User: The target is an S1 RNA-binding domain-containing protein from Streptomyces, possibly just one domain of it: MRSFLLAKEPGQIVAGTVAEVHHFGVLVHLDGELDGLCTGFIRVPDLTWSRIDHPSEVAEAGRRITAEVITAETRSGQVTLSMKGRLPH

The starting binder is a nanobody: EVQLVESGGGLVQPGGSLRLSCAASGRTSSVFAMGWFRQAPGQEREFVALIYLDDGDTDYSDSAKGRFTISRDNAKNTVYLQMNSLKPEDTGVYFCAAATLGRSIKLYWGQGTQVTVSS

A model of the two together, with the target as the first chain:
């Protein structure tokens, strides 16, 4: 887990699968991470440049996505991502 | 476990203002966001506003934009909802929510505080 996180740098493009969609954001299972972990997280403002009412308007569990790394926090074990400009439409 | 305690609800006339507070306690170190939801009788619980605790970034529902402001104090474990220009349709029970981030997102809810906007 720690070495996976330390390999992530801001600005890096990563791929993963959407795991959970909530009002507070979207969890992503990143390629290369152990099964059962979801270290990728996209905040609502980082999903799209457009205004949305709920993340489900632009994200769906099981869908493949690419995203830019904003931060990688080894203390929390999470990688914060942005999908701005990468969504279809 | 995270415990949430809301306060500040009440009866107010249309056009009035209220400020709701929510204090979080317990295992708060993994809380990354807090927010407010509301529920009128016979309706589903509706998103109002959220704030991310690390940088203070926010998001609002369409009905809240321009009238409500979510904020936090310097201690990070208390959030506020300043509600201005209140309308009868804002009536409902307002719930504080806290979100923790781990293998999945887990939500914790307060007991709610009643807001009634009526002449």
């Amino acid at each position: 887990m720690r070495s996976f996180l330390l390999a992530k740098e801001p600005g890096q493009i990563v791929a993963g699968t959407v795991a959970e969609v909530h009002h507070f954001g979207v969890l992503v299972h990143l390629d290369g991470e152990l099964d059962g972990l979801c270290t990728g997280f996209i905040r609502v403002p980082d999903l799209t440049w457009s205004r949305i009412d709920h993340p489900s308007e632009v994200a769906e569990a099981g869908r493949r996505i690419t995203a830019e790394v904003i931060t990688a926090e080894t203390r929390s074990g999470q990688v914060t991502l942005s999908m701005k400009g990468r969504l279809p439409h | 476990e995270v415990q949430l305690v809301e306060s500040g609800g009440g009866l107010v006339q249309p056009g009035g203002s209220l400020r709701l507070s929510c204090a979080a306690s317990g295992r708060t170190s993994s809380v990354f966001a807090m927010g407010w939801f509301r529920q009128a009788p016979g309706q589903e619980r509706e998103f109002v506003a959220l704030i991310y605790l690390d940088d203070g970034d926010t998001d609002y529902s369409d009905s809240a934009k321009g009238r409500f402001t979510i904020s936090r104090d310097n201690a990070k474990n208390t959030v506020y909802l300043q509600m201005n220009s209140l309308k009868p349709e804002d009536t409902g029970v307002y719930f504080c929510a806290a979100a923790t981030l781990g293998r999945s997102i887990k939500l914790y809810w307060g007991q709610g505080t009643q807001v009634t906007v009526s002449s």

Where do they meet?

Expert: The target site includes strand residues Glu20, His22, Leu27 and Phe41, helical Val44 and Pro45, and loop residues His23, Phe24, Arg43, Arg51, Ile52, Asp53 and Gln78. Both chains are numbered sequentially, without an antibody numbering scheme. All structures and binding outcomes here are computed rather than measured.

User: Would a binder with Phe32→Asn, Gly35→Lys and Thr58→Asp be preferred over the start?

Expert: No, the start is predicted to bind far better and remains the parent sequence. Its Phe32, in CDR1, rests against target Phe24 and Phe41, while Gly35 and Thr58 graze target Phe24 and Pro45, respectively. The variant cannot be placed reliably. Losing a ring and adding charges near nonpolar surface could both hurt, but no replacement is isolated.

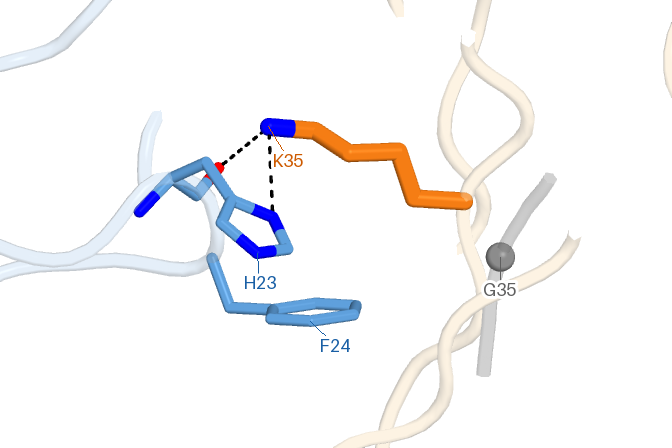
Gly35→Lys near target His23 and Phe24, with the old residue gray, the new one orange and target residues blue. Each close-up shows one of several predicted models, with close polar atoms joined by dashes; the discussion ignores those that don't recur across predictions.

User: Is Ile105→Tyr a stronger binder, a weaker binder, or no change?

Expert: A stronger binder by prediction, and the new parent sequence. In CDR3, Ile105 touches target His22, Leu27 and Phe41, and its backbone hydrogen-bonds to Glu20. Tyrosine retains only His22. Elsewhere, binder Leu50 gains target Val44, and binder Phe47 loses target His23. An aromatic ring may suit the histidine, though the contacts alone do not explain the gain.

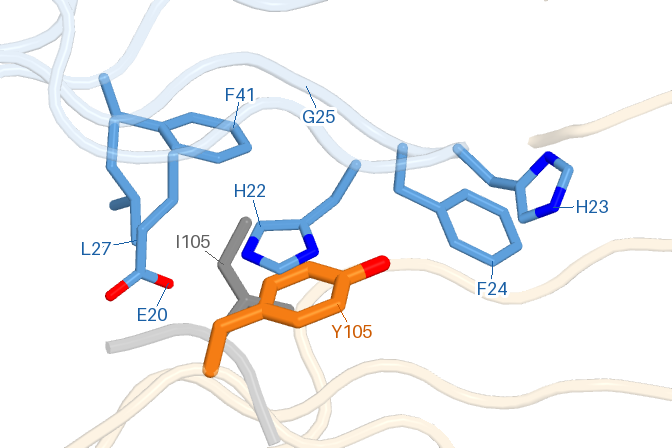
Ile105→Tyr with target Glu20, His22, Leu27 and Phe41.

User: Would you expect Tyr52→Asp, Thr58→Ile and Ala99→Met to help?

Expert: No, they should greatly hinder engagement, so the parent sequence stays. Tyr52, in CDR2, hydrogen-bonds to the target backbone at Phe24 and Val44 and lies against Arg43 and Pro45. Binder Thr58 skims target Pro45, and binder Ala99 meets target Phe24. No dependable pose emerges for the variant. Lost hydrogen bonds or crowding by methionine are possible causes.

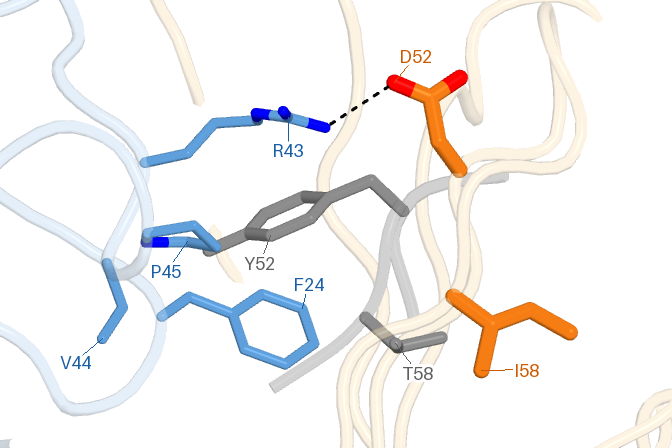
Tyr52→Asp and Thr58→Ile with target Phe24, Arg43, Val44 and Pro45.

User: Would Leu101→Tyr be preferred over the parent sequence?

Expert: No, the parent sequence has better predicted binding. Leu101, in CDR3, covers target Leu27 and Phe41. Tyrosine keeps Leu27, reaches target Gln78 and hydrogen-bonds to the Cys38 backbone, but gives up Phe41. Binder Phe32 also loses target Phe24. The new polar contact apparently cannot repay the lost hydrophobic fit.

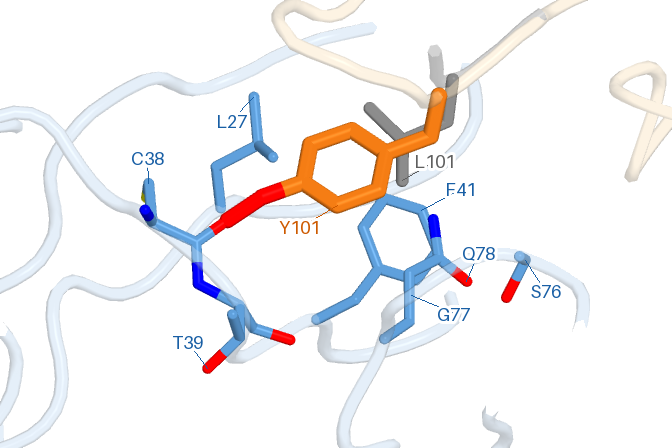
Leu101→Tyr with target Leu27, Cys38, Phe41 and Gln78.

User: How would you sort Tyr105→Leu: stronger, weaker or unchanged?

Expert: Weaker, as modelled, so tyrosine stays. Leucine still meets target His22, but binder Leu50 loses target Val44. An aliphatic side chain may be a poorer partner for histidine than a flat ring.

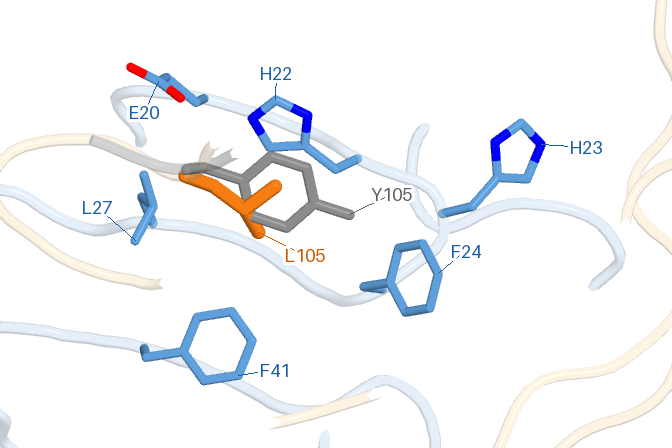
Tyr105→Leu with target His22, Leu27 and Phe41.

User: Should Leu101→Gly help the binder engage?

Expert: No, it is expected to hinder engagement and is dropped. Glycine gives up target Leu27 and Phe41 and only brushes Gln78, while binder Phe32 again loses target Phe24. With both larger and smaller residues faring worse, leucine seems well sized for this patch.

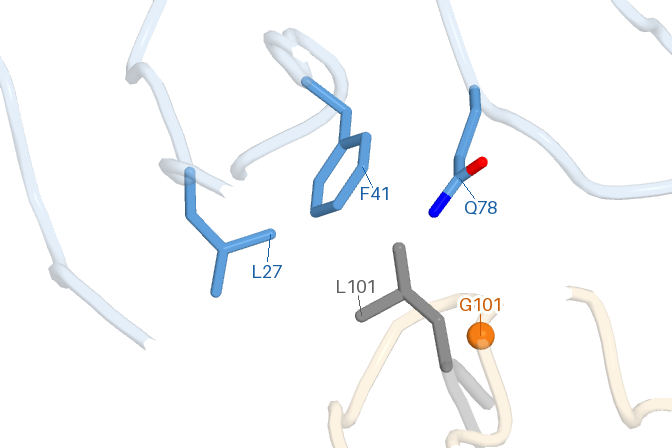
Leu101→Gly with target Leu27, Phe41 and Gln78.

User: Would Ala33→Gly, Asp55→Thr and Tyr105→Leu together be preferred?

Expert: No, predicted binding is about equal, and the parent sequence stays. Gly33 has scant contact with target Phe24, which alanine met, and Thr55 forfeits the salt bridge to target Arg43. Leu105 keeps target His22 and adds Phe41. Other contacts rearrange, including a new hydrogen bond from binder Ser104 to target Glu20. Since Leu105 alone fares worse, its companions may compensate.

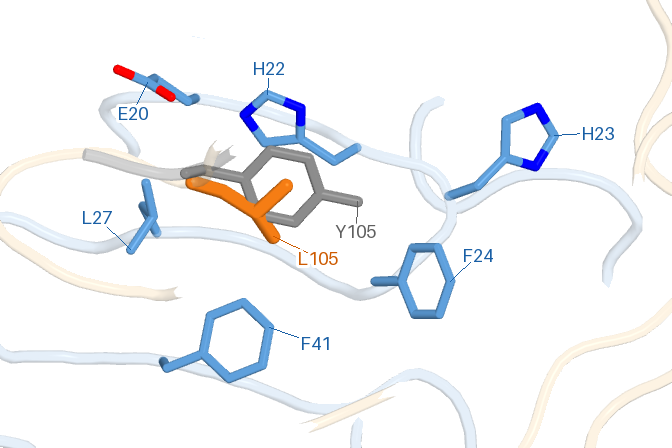
Tyr105→Leu with target Glu20, His22 and Phe41.

User: Where does the combination Phe32→Val, Leu50→Tyr and Asp54→Gln fall: stronger, weaker or unchanged?

Expert: Essentially unchanged in computed binding, and it is not kept. Val32 holds target Phe41 but trades Phe24 for Gln78. In CDR2, Tyr50 keeps target Phe24 without Val44, and Gln54 replaces a salt bridge to target Arg43 with a hydrogen bond. The whole pose shifts, perhaps balancing losses with gains.

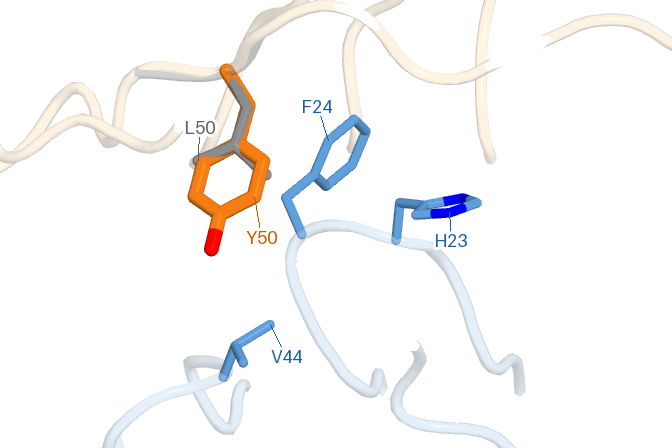
Leu50→Tyr with target His23, Phe24 and Val44, the old binder overlaid on the new pose.

User: Would you expect Asp59→Gly to help?

Expert: No, modelled engagement seems unaffected, so the parent sequence stands. Asp59, in CDR2, only skirts target Val44, Pro45 and Ile52, and glycine just grazes Pro45. The aspartate probably contributes little.

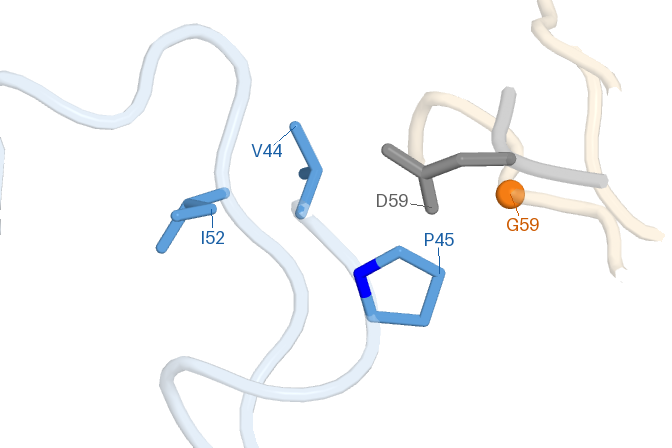
Asp59→Gly with target Val44, Pro45 and Ile52.

User: Would Tyr105→Arg be favored over the parent sequence?

Expert: No, the parent sequence is predicted to bind far better. Tyrosine sits against target His22, whereas the arginine variant has no trustworthy placement. Although target Glu20 is nearby, a flexible cation may be ill suited to the neighboring rings and nonpolar surface.

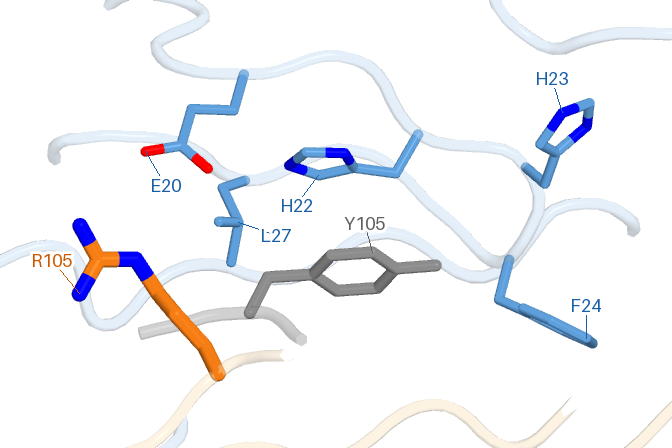
Tyr105→Arg, overlaid on the earlier design's pose, with target Glu20, His22 and Leu27.

User: Is Met34→Val stronger, weaker or no change?

Expert: No appreciable change is predicted, and methionine stays. Either residue at this CDR1 position has only marginal contact with target Phe24, so there seems little to gain or lose.

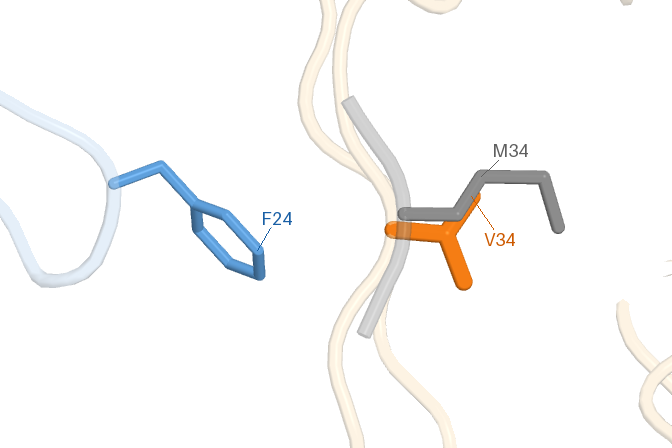
Met34→Val with target Phe24.

User: Is Asp59→Tyr likely to help engagement?

Expert: Yes, it is predicted to help, and it enters the parent sequence. Where aspartate hardly reached the target, tyrosine lies against Val44 and Pro45 and hydrogen-bonds to the backbone of target Ile52. Removing the charge with glycine made no difference, so the gain probably comes from the added ring and hydrogen bond.

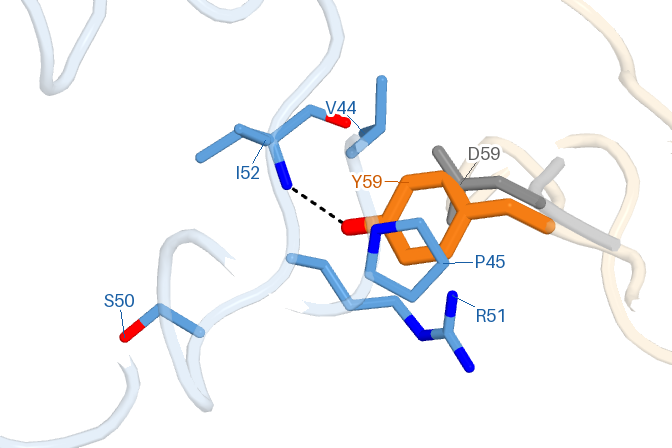
Asp59→Tyr with target Val44, Pro45 and Ile52.

User: Would Val31→Ala be preferred?

Expert: No, neither version is predicted to bind better, and valine stays. This CDR1 position makes no consistent target contact with either side chain.

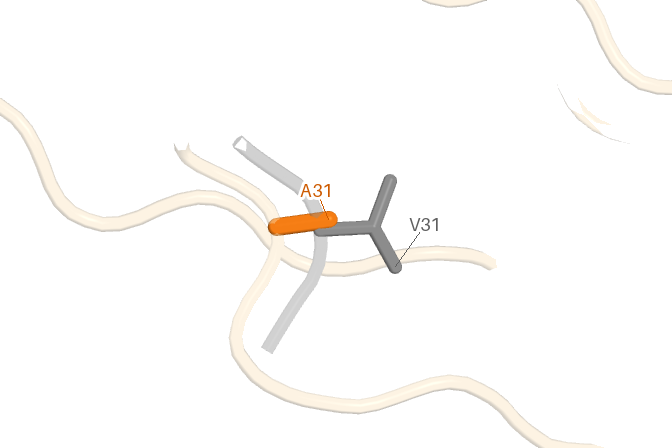
Val31→Ala, with no target residue close enough to draw.

User: In this background, is Tyr105→Ile stronger, weaker or unchanged?

Expert: Weaker by prediction, so tyrosine remains. Here it touches target His22 and hydrogen-bonds to the Phe24 backbone. Isoleucine recovers its original contacts, but binder Leu50, Leu101 and Leu107 lose target Val44, Phe41 and His23, respectively. Tyrosine may therefore help the surrounding binder residues settle.

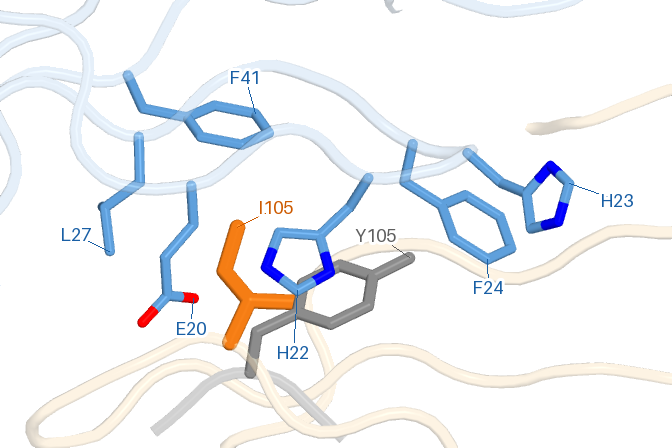
Tyr105→Ile with target Glu20, His22, Phe24 and Phe41.

User: Would you expect Tyr52→Glu to help?

Expert: No, it should hinder engagement severely, and it is dropped. Glutamate keeps target Pro45 and forms a salt bridge with Arg43, but loses the hydrogen bonds to the target backbone. Binder Asp55 also loses its own bridge to Arg43, so the new charge pair seems merely to displace an existing one.

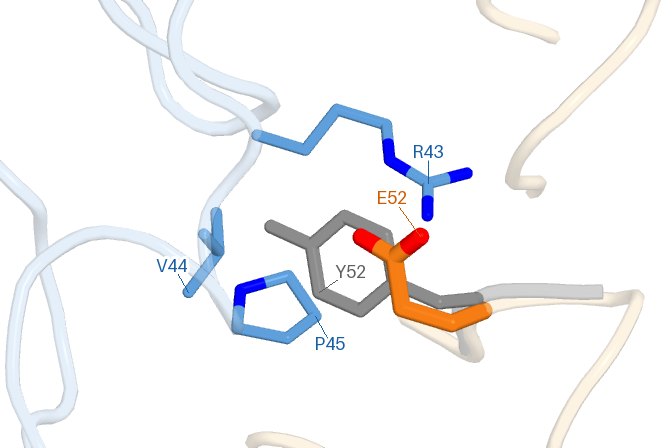
Tyr52→Glu with target Arg43, Val44 and Pro45, the old binder overlaid on the new pose.

User: Would Ala33→Gly, Asp57→Ile and Thr100→Arg be preferred over the parent sequence?

Expert: Yes, the variant is predicted to bind better, and all three carry forward. In CDR2, Ile57 leans on target Arg43, which aspartate only brushed. Gly33 loosens contact with target Phe24, and position 100, in CDR3, has no persistent contact before or after. Binder Phe37 and Leu50 lose target Phe24 and Val44, respectively, while binder Lys65 no longer sits near the like-charged target Arg51. Isoleucine against arginine's hydrocarbon stem is a plausible benefit, but this round cannot assign credit.

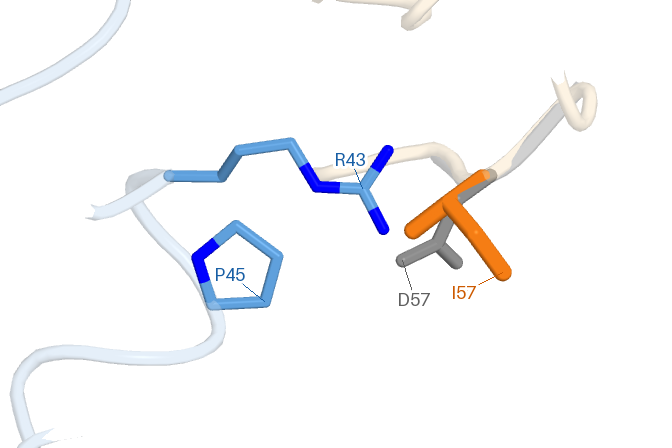
Asp57→Ile with target Arg43 and Pro45.

User: On this parent sequence, is Tyr105→Leu stronger, weaker or unchanged?

Expert: Weaker in the predictions, and it is not kept. Leucine retains target His22 and adds Phe41, but binder Leu107 loses target His23. Again, tyrosine seems to support its neighbors better.

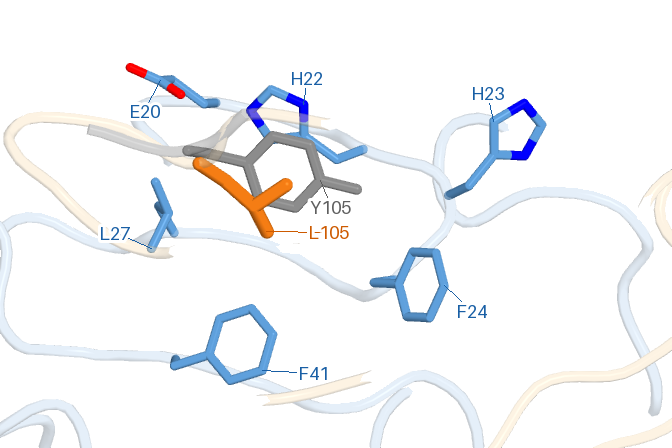
Tyr105→Leu with target His22, His23 and Phe41.

User: Should Tyr52→Asp help on its own?

Expert: No, it is expected to hinder engagement greatly, so tyrosine stays. Aspartate pairs with target Arg43 and touches Pro45, but lacks tyrosine's hydrogen bonds to the backbone. Binder Tyr59 also loses its bond to target Ile52, and binder Asp62 its salt bridge to target Arg51. As with glutamate, matching charge appears a poor substitute for the ring and hydroxyl.

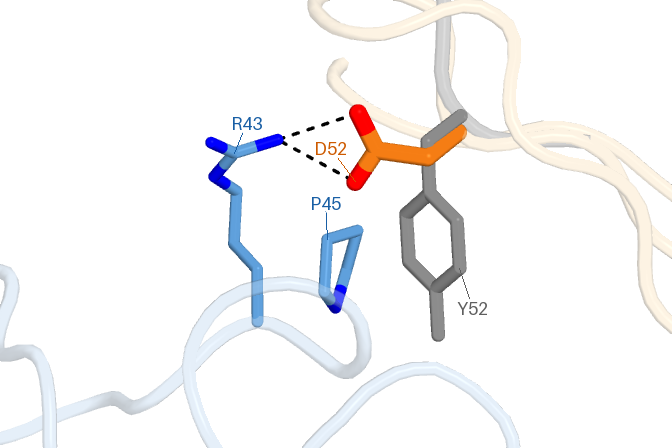
Tyr52→Asp with target Arg43 and Pro45, the old binder overlaid on the new pose.

User: Which design comes out best overall?

Expert: The one carrying Ala33→Gly, Asp57→Ile, Asp59→Tyr, Thr100→Arg and Ile105→Tyr. It is predicted to bind far better than the start, with a confidently modelled interface: EVQLVESGGGLVQPGGSLRLSCAASGRTSSVFGMGWFRQAPGQEREFVALIYLDDGITYYSDSAKGRFTISRDNAKNTVYLQMNSLKPEDTGVYFCAAARLGRSYKLYWGQGTQVTVSS

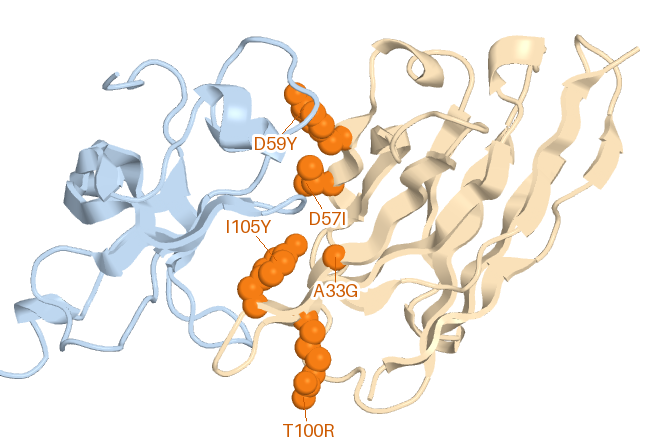
The final complex, with the target pale blue, the binder pale orange and side chains that differ from the start as orange spheres.

User: What does this target want from a binder?

Expert: The predictions favor tyrosine at binder positions 52, 59 and 105. The first two combine ring contact around target Pro45 with hydrogen bonds to the target backbone. The third meets target His22 and outperforms isoleucine, leucine and arginine as single replacements. Position 101 favors a medium hydrophobic side chain, leucine, beside target Leu27.

The favored design also surrounds target Phe24 with nonpolar binder residues Phe32, Leu50, Ala99 and Leu107, while binder Asp55 and Asp62 pair with target Arg43 and Arg51. Its Gly33, Ile57 and Arg100 are supported only as a group.

The predictions argue most strongly against an acid at binder position 52 or arginine at 105, even with an opposite charge nearby on the target, and they also disfavor glycine or tyrosine at 101.